# Mutating a nanobody against a soybean WIYLD domain protein

The target is a WIYLD domain-containing protein from Glycine subgen. Soja, and the sequence used here may be a single domain of it. The nanobody's site is a mostly helical surface that mixes hydrophobic side chains with glutamates and lysines.

Target sequence: MHGITHMDAALDAMRPLGFRTQLILRTVNELLDELLQVYGGNQGWCFIEEAYYKLLMEALLSKQQGSAEYKVGMELTK

Starting nanobody (VHH): QLQLVETGGGLVKPGGSLRLSCVVSGFTLSFALLAWVRQAPGKELEWVSSIFVDDGTSYYEDSVKGRFTISTDNAKNTLYLQMSSLKPEDTAVYYCARLEVGRTIRTYWGQGTQVTVSS

This is the structural model for those sequences.
């Protein structure tokens, strides 16, 4: 169970900017998986947290602009 | 498709220098985190250095600080690793890696270039 964790801090930093909790959780997990390939260890959080969550924010913005939820056949909201 | 190609490896004596290059071709995003990663024979991958392409903020593993310098030339889509004061322990295959942050988050790898530091 989580107390005060790296994920709790990321949620606290990103939710006020308007990102939904599930999107933040999923995006952090994607970043950690990819950073593990590069660093071979548990140092992915330092890169996620660097420069006031620069990497995470860029990822979240990119996912909102190119949301996969809108690519299923016909657009659901038209 | 995005491809990465490393060059500049070779045989060098202890105390020598080499500059590795990694040329990125294909579609690139304006934001990425680049890295050099090495693998010595029989060892696991070891992160060496990283750089953010947009502002040049860079990071180094402790054993290479002061000897290696990471940089980019964004106009040429090229990542560099300037290596100085090379030691036999630096012998490895050196890979560049590019973490692209778009609709999907993906890491792209080069094929590697051999660096051998030996008398």
């Amino acid at each position: 169970m989580h107390g005060i964790t790296h994920m709790d801090a990321a949620l606290d930093a990103m939710r006020p900017l308007g990102f939904r909790t599930q999107l933040i959780l999923r995006t952090v997990n994607e970043l950690l998986d990819e950073l593990l390939q590069v660093y071979g260890g548990n140092q992915g959080w330092c890169f996620i947290e660097e420069a006031y969550y620069k990497l995470l924010m860029e990822a979240l913005l990119s996912k909102q602009q190119g949301s996969a939820e809108y690519k299923v056949g016909m657009e659901l909201t038209k | 498709q995005l491809q990465l190609v490393e060059t500049g490896g070779g045989l060098v004596k202890p105390g020598g220098s080499l500059r590795l290059s990694c040329v990125v071709s294909g579609f690139t995003l304006s934001f990425a985190l680049l890295a050099w990663v090495r693998q010595a024979p029989g060892k696991e991958l070891e992160w060496v250095s990283s750089i953010f392409v947009d502002d040049g903020t860079s990071y180094y593993e402790d054993s290479v600080k002061g000897r290696f310098t990471i940089s980019t030339d964004n106009a040429k889509n090229t990542l560099y690793l300037q290596m100085s004061s090379l030691k036999p322990e630096d012998t490895a295959v050196y890979y560049c890696a590019r973490l692209e942050v778009g609709r999907t988050i993906r890491t792209y790898w080069g094929q590697g270039t051999q660096v051998t530091v030996s008398s």

Residues are numbered sequentially along each chain, not by an antibody scheme. All structures are computed, and every statement about binding comes from a prediction rather than a measurement.

In the starting model, the binder's CDR1 lies against target Phe47, Lys54 and Leu55, while CDR2 meets Phe47, Glu50 and Lys54. CDR3 spans the target helices that carry Glu34 and Ser62, and framework residues cover target Val38 and Tyr39. Each trial mutates the working design, meaning the best design so far, and is compared with it.

## Trial 1: G102S

G102S, in CDR3, is predicted to be neutral. Binder Gly102 only grazes target Ser62 and Lys63, and serine does no more than brush Ser62. Elsewhere, binder Phe52 loses its packing against target Glu50, and binder Arg103 loses a backbone hydrogen bond to Lys63. The mutation is not kept.

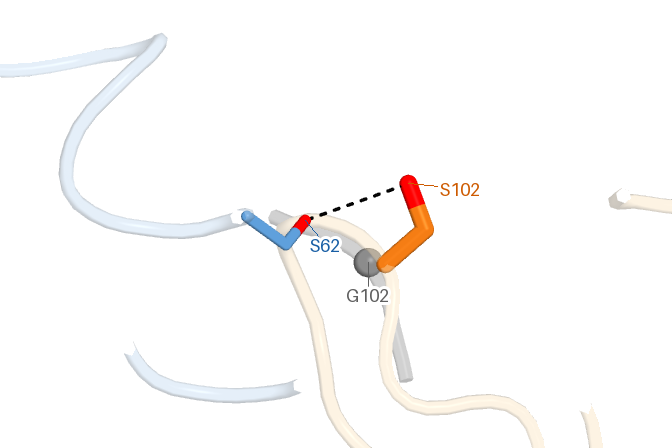
G102S beside target Ser62, with the old side chain in gray, the new one in orange and the target in blue. These views use one predicted model apiece and draw its polar contacts as dashes; the text goes by what most predictions agree on, which may be fewer bonds.

## Trial 2: D55H

With D55H, in CDR2, the nanobody is predicted to bind more tightly. Binder Asp55 has no stable contact with the target, whereas histidine hydrogen-bonds to target Glu50. Binder Trp47 also gains contact with target Gln43. The likely benefit is that a hydrogen-bond donor replaces a negative charge near a target carboxylate. D55H joins the working design.

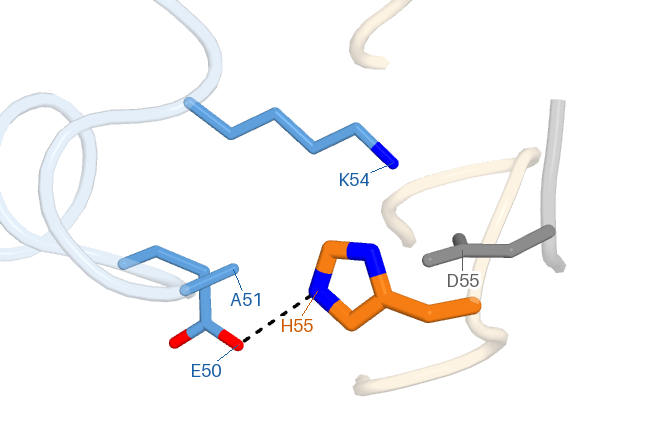
D55H with target Glu50, Ala51 and Lys54.

## Trial 3: T107F

Predicted affinity rises with T107F, in CDR3. Binder Thr107 hydrogen-bonds to target Glu34 through both backbone and side chain, and rests against target Val38. Phenylalanine keeps the backbone bond and spreads across target Glu34, Leu35 and Val38.

Covering this largely nonpolar patch appears to be worth more than the hydroxyl's hydrogen bond, even though binder Ala35 and Leu99 lose their packing against target Tyr39 and Glu34, respectively. T107F is carried forward.

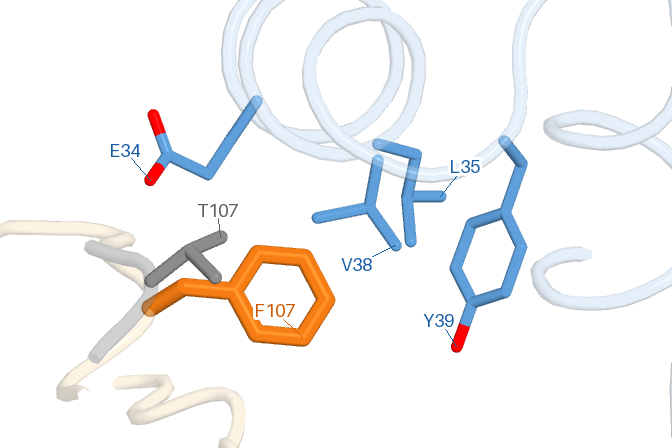
T107F with target Glu34, Leu35, Val38 and Tyr39.

## Trial 4: D54G

D54G, in CDR2, gives a poorer predicted binder. Binder Asp54 lies against target Lys54 and forms a salt bridge with it, while glycine makes no lasting contact. Losing the charge pair probably explains the result, and a more flexible loop may add to it. New packing between binder Ile105 and target Lys63 does not compensate, so Asp54 stays.

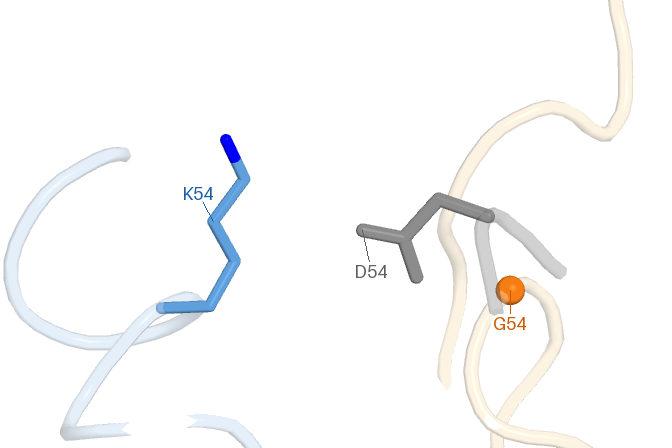
D54G with target Lys54.

## Trial 5: R103H

Predicted affinity is essentially unchanged by R103H, in CDR3. Binder Arg103 makes a backbone hydrogen bond to target Lys63, lies against target Gly66 and bonds to that residue's backbone. Histidine gives up Gly66 but makes backbone bonds to target Ser62 and Lys63, and binder Ile105 gains contact with Lys63. These exchanges seem to cancel, and the working design keeps arginine.

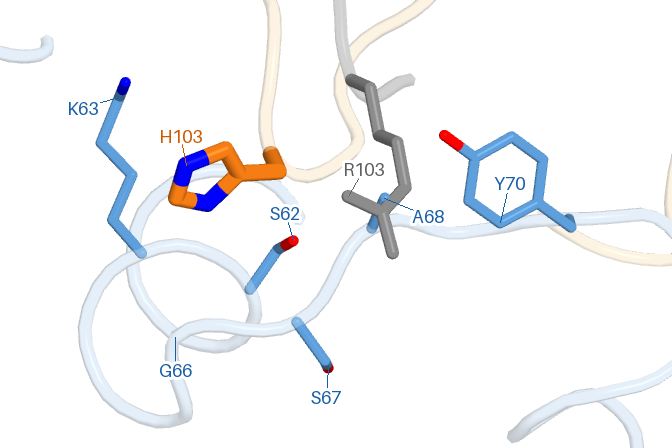
R103H with target Ser62, Lys63, Gly66 and nearby residues.

## Trial 6: D54T and R106Y

Together, D54T in CDR2 and R106Y in CDR3 are predicted to be strongly deleterious. Beforehand, binder Asp54 forms its salt bridge with target Lys54, and binder Arg106 lies against target Glu34. The variant cannot be placed reliably on the target, so its contacts are unknown. Each mutation removes a charge next to an opposite one on the target, which may matter, but their effects cannot be separated here. Neither is kept.

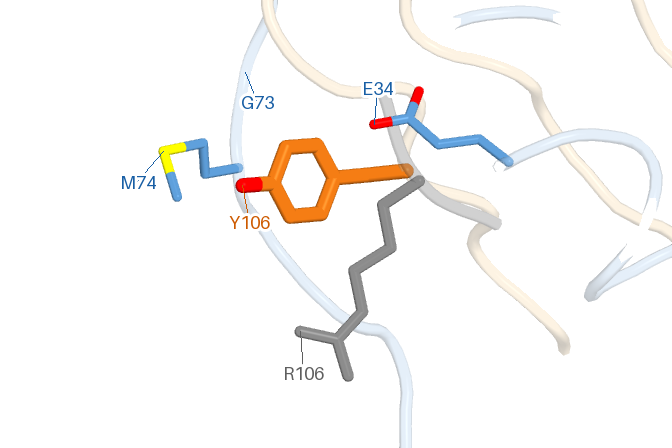
R106Y with target Glu34, Gly73 and Met74.

## Trial 7: S58T and G102Y

Combining S58T in CDR2 with G102Y in CDR3 makes a better predicted binder. Binder position 58 has no stable target contact as either serine or threonine. At position 102, where glycine only skims the surface, tyrosine lies against target Glu58 and Ser62, hydrogen-bonds to Glu58 and makes a backbone bond to Ser62. In exchange, binder Val101 loses contact with target Leu55, and binder Arg103 loses its backbone bond to target Lys63.

The new contacts suggest that tyrosine contributes, but the gain can only be assigned to the pair. Both mutations enter the working design.

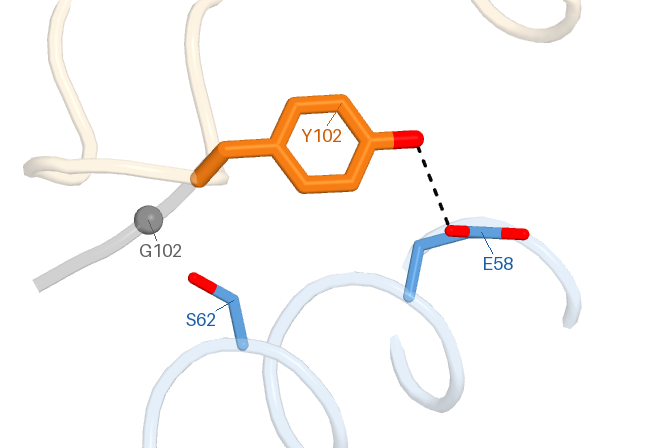
G102Y with target Glu58 and Ser62.

## Trial 8: L34I

L34I, in CDR1, leaves predicted affinity about level. Binder Leu34 has only a glancing contact with target Tyr39, and isoleucine has no persistent contact at all. A conservative change at such a marginal position plausibly has little to gain or lose. Leu34 is retained.

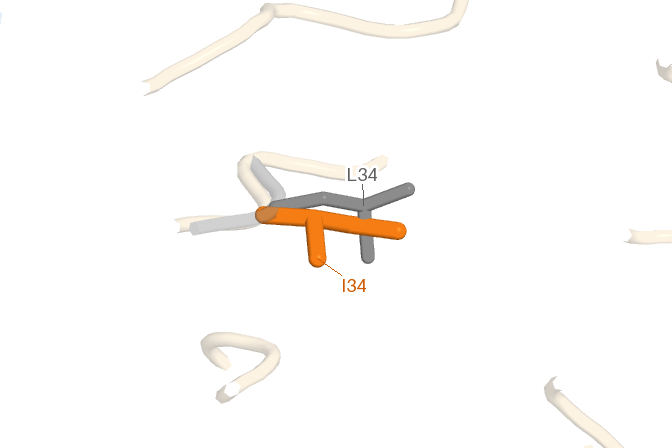
L34I, with no target residue near enough to be drawn.

## Trial 9: F107T

Predicted affinity falls with the CDR3 reversion F107T. In the working design, binder Phe107 covers target Glu34, Leu35, Val38 and Tyr39. Threonine recovers its side-chain hydrogen bond to Glu34 but does not reach Leu35 or Tyr39.

Nearby contacts also shift. Binder Trp47 trades target Val38 for Gln43, binder Ala35 replaces Ser50 in packing against target Tyr39, and binder Tyr59 meets target Cys46. As in trial 3, broad nonpolar coverage seems to count for more than the extra hydrogen bond. Phe107 stays.

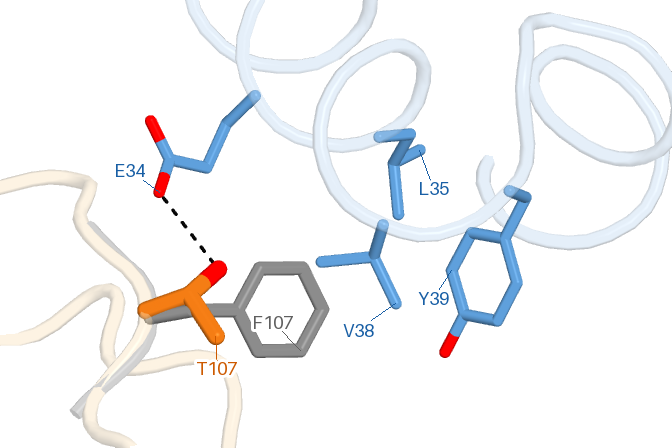
F107T with target Glu34, Leu35, Val38 and Tyr39.

## Trial 10: L34F and Y102V

The pairing of L34F in CDR1 with Y102V in CDR3 is predicted to be neutral. Binder Phe34, like leucine, only brushes target Tyr39. Binder Val102 loses tyrosine's hydrogen bonds and packing at target Glu58 and Ser62, keeping a faint touch on Ser62, while binder Val101 regains target Leu55.

The recovered packing or L34F may offset the loss, but the contacts do not settle this. Tyrosine is evidently replaceable in this combination. The working design is unchanged.

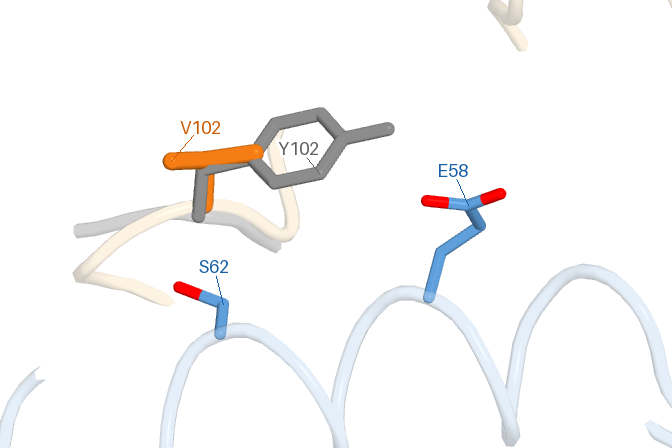
Y102V with target Glu58 and Ser62.

## Trial 11: F52M and Y102G

With F52M in CDR2 and Y102G in CDR3, the nanobody is predicted to bind much more weakly. Binder Phe52 contacts target Phe47 and Glu50, whereas methionine holds only Phe47. Binder Gly102 gives up tyrosine's hold on target Glu58 and Ser62. In addition, binder Phe31 loses target Leu55 and Glu58, and binder His55 loses its hydrogen bond to Glu50.

Loosening two loops at once may explain the size of the drop, though each mutation's share is unknown. Both are discarded.

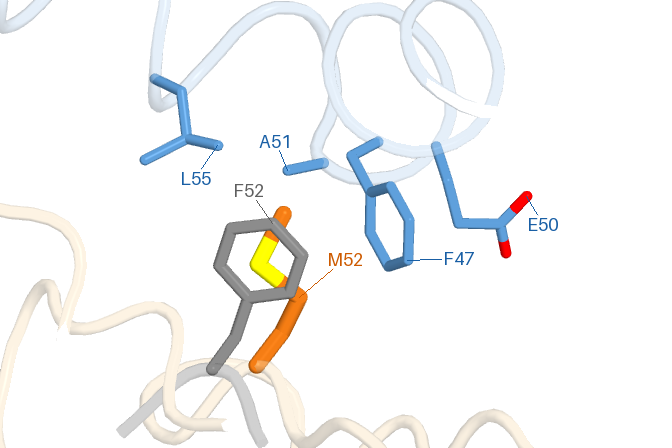
F52M with target Phe47, Glu50, Ala51 and Leu55.

## Trial 12: L33I

Predicted affinity decreases sharply with L33I, in CDR1. Binder Leu33 sits against the rings of target Tyr39 and Phe47, and isoleucine leaves both for target Leu55. Binder His55 also loses its packing against target Glu50, while binder Tyr59 gains target Cys46.

Leucine and isoleucine are equal in size, but isoleucine branches closer to the backbone. The result suggests that this aromatic patch needs a particular shape as well as hydrophobicity. Leu33 remains.

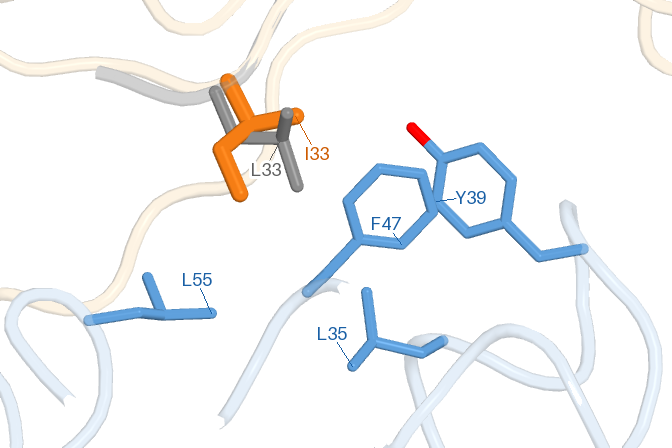
L33I with target Leu35, Tyr39, Phe47 and Leu55.

## Trial 13: R106L

R106L, in CDR3, yields a far poorer predicted binder. Arginine and leucine each make only slight contact with target Glu34, so the contacts do not explain the drop. Binder Arg106 may offer longer-range attraction to the target's glutamates or support the shape of CDR3. Either would be consistent with trial 6, where it is also replaced. The working design keeps arginine.

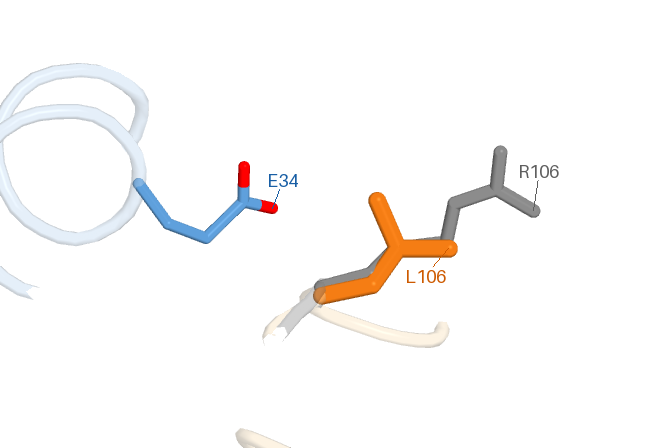
R106L with target Glu34.

## Trial 14: F31L and F107T

F31L in CDR1, together with F107T in CDR3, is predicted to be deleterious. Binder Phe31 lies across target Lys54, Leu55 and Glu58, while leucine only grazes Glu58. Binder Thr107 again gains a hydrogen bond to target Glu34 but covers less of the helix. Among other shifts, binder Ser50 loses its hydrogen bond and packing with target Tyr39.

F107T is unfavorable alone in trial 9, so this result does not establish a separate cost for F31L. Neither mutation is adopted.

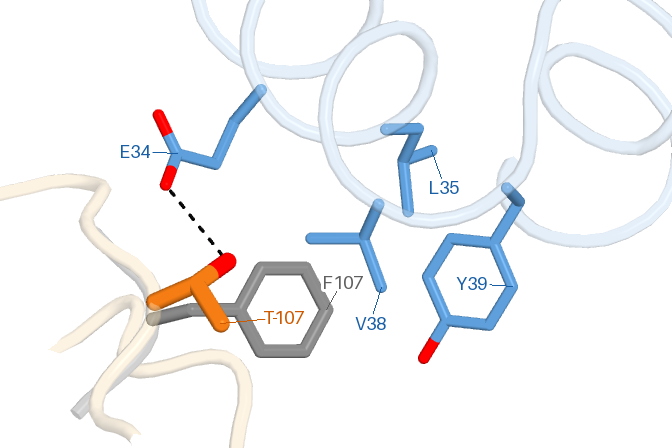
F107T with target Glu34, Leu35, Val38 and Tyr39.

## Trial 15: Y102G and F107V

Predicted affinity falls steeply when CDR3 carries both Y102G and F107V. Binder Gly102 loses the packing and hydrogen bonds at target Glu58 and Ser62. Binder Val107 keeps the backbone bond to target Glu34 and contacts Glu34 and Val38, but falls short of Leu35 and Tyr39. Although binder Leu99 picks up target Leu35, removing both rings probably leaves CDR3 with too little hold on the two helices. The pair is not kept.

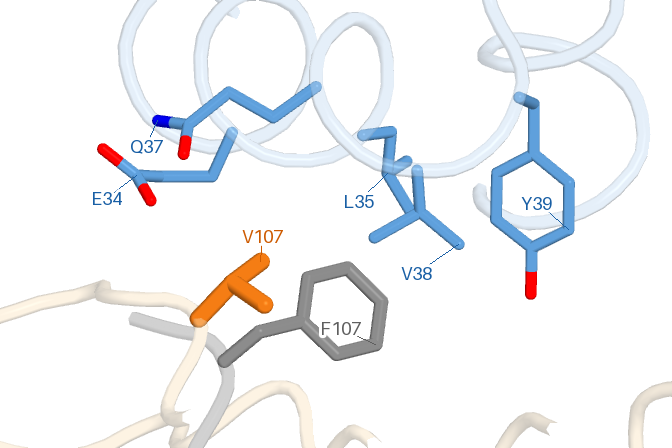
F107V with target Glu34, Leu35, Gln37, Val38 and Tyr39.

## Trial 16: S50F

The CDR2 mutant S50F is predicted to bind far more weakly. Binder Ser50 sits against target Tyr39 and hydrogen-bonds to it. The variant has no dependable modelled placement, so its contacts cannot be read. Phenylalanine lacks the hydroxyl and is probably too bulky for the space that serine occupies. Ser50 stays.

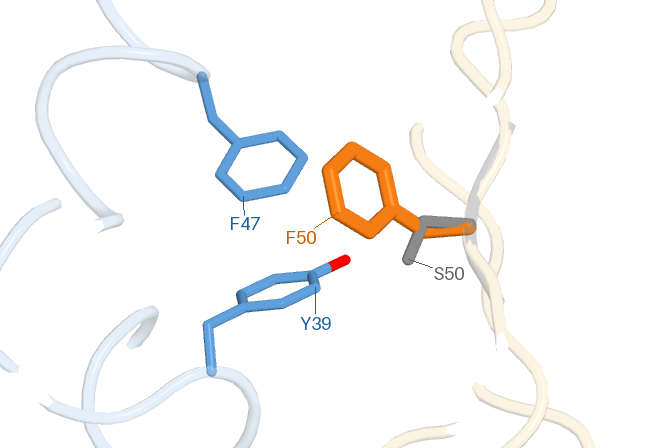
S50F laid onto the earlier design's pose, with target Tyr39 and Phe47.

## The final design

The best design is the one from trial 7, carrying D55H, S58T, G102Y and T107F. It is predicted to bind much more tightly than the starting nanobody, and its interface is modelled with moderate confidence.

Final sequence: QLQLVETGGGLVKPGGSLRLSCVVSGFTLSFALLAWVRQAPGKELEWVSSIFVDHGTTYYEDSVKGRFTISTDNAKNTLYLQMSSLKPEDTAVYYCARLEVYRTIRFYWGQGTQVTVSS

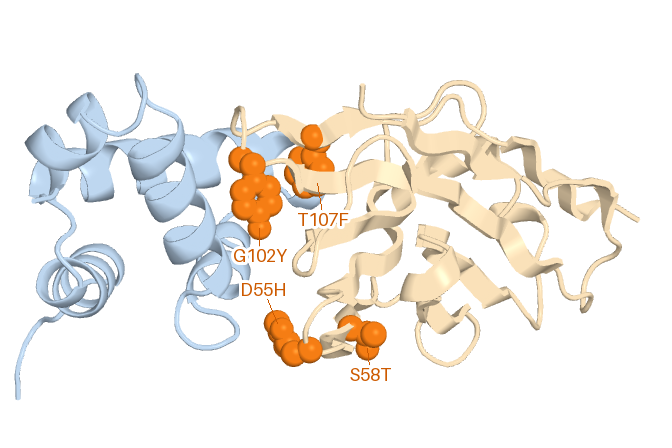
The final complex, with the target in pale blue, the binder in pale orange and side chains that differ from the start as orange spheres.

## What this target wants from a binder

The predictions favor close-fitting nonpolar coverage of target Leu35, Val38, Tyr39 and Phe47. On the binder, that means phenylalanine over threonine at 107, leucine over isoleucine at 33, and a small hydrogen-bonding serine at 50. Binder Phe31, Trp47, Phe52 and Trp109 provide further packing, though none is tested alone.

Around this patch, the predictions favor polar complementarity: binder His55 as a hydrogen-bond partner for target Glu50, and binder Asp54 near target Lys54, although that salt bridge is not among the final model's main contacts. Binder Arg106 is also favored despite its slight contact. Tyrosine at binder position 102 reaches target Glu58 and Ser62, but its support comes from paired mutations, and valine is tolerated alongside L34F.

The predictions argue against bulk at binder position 50, removing the charges at 54 or 106, and shrinking 107. They also disfavor returning 102 to glycine while replacing the ring at 52 or 107.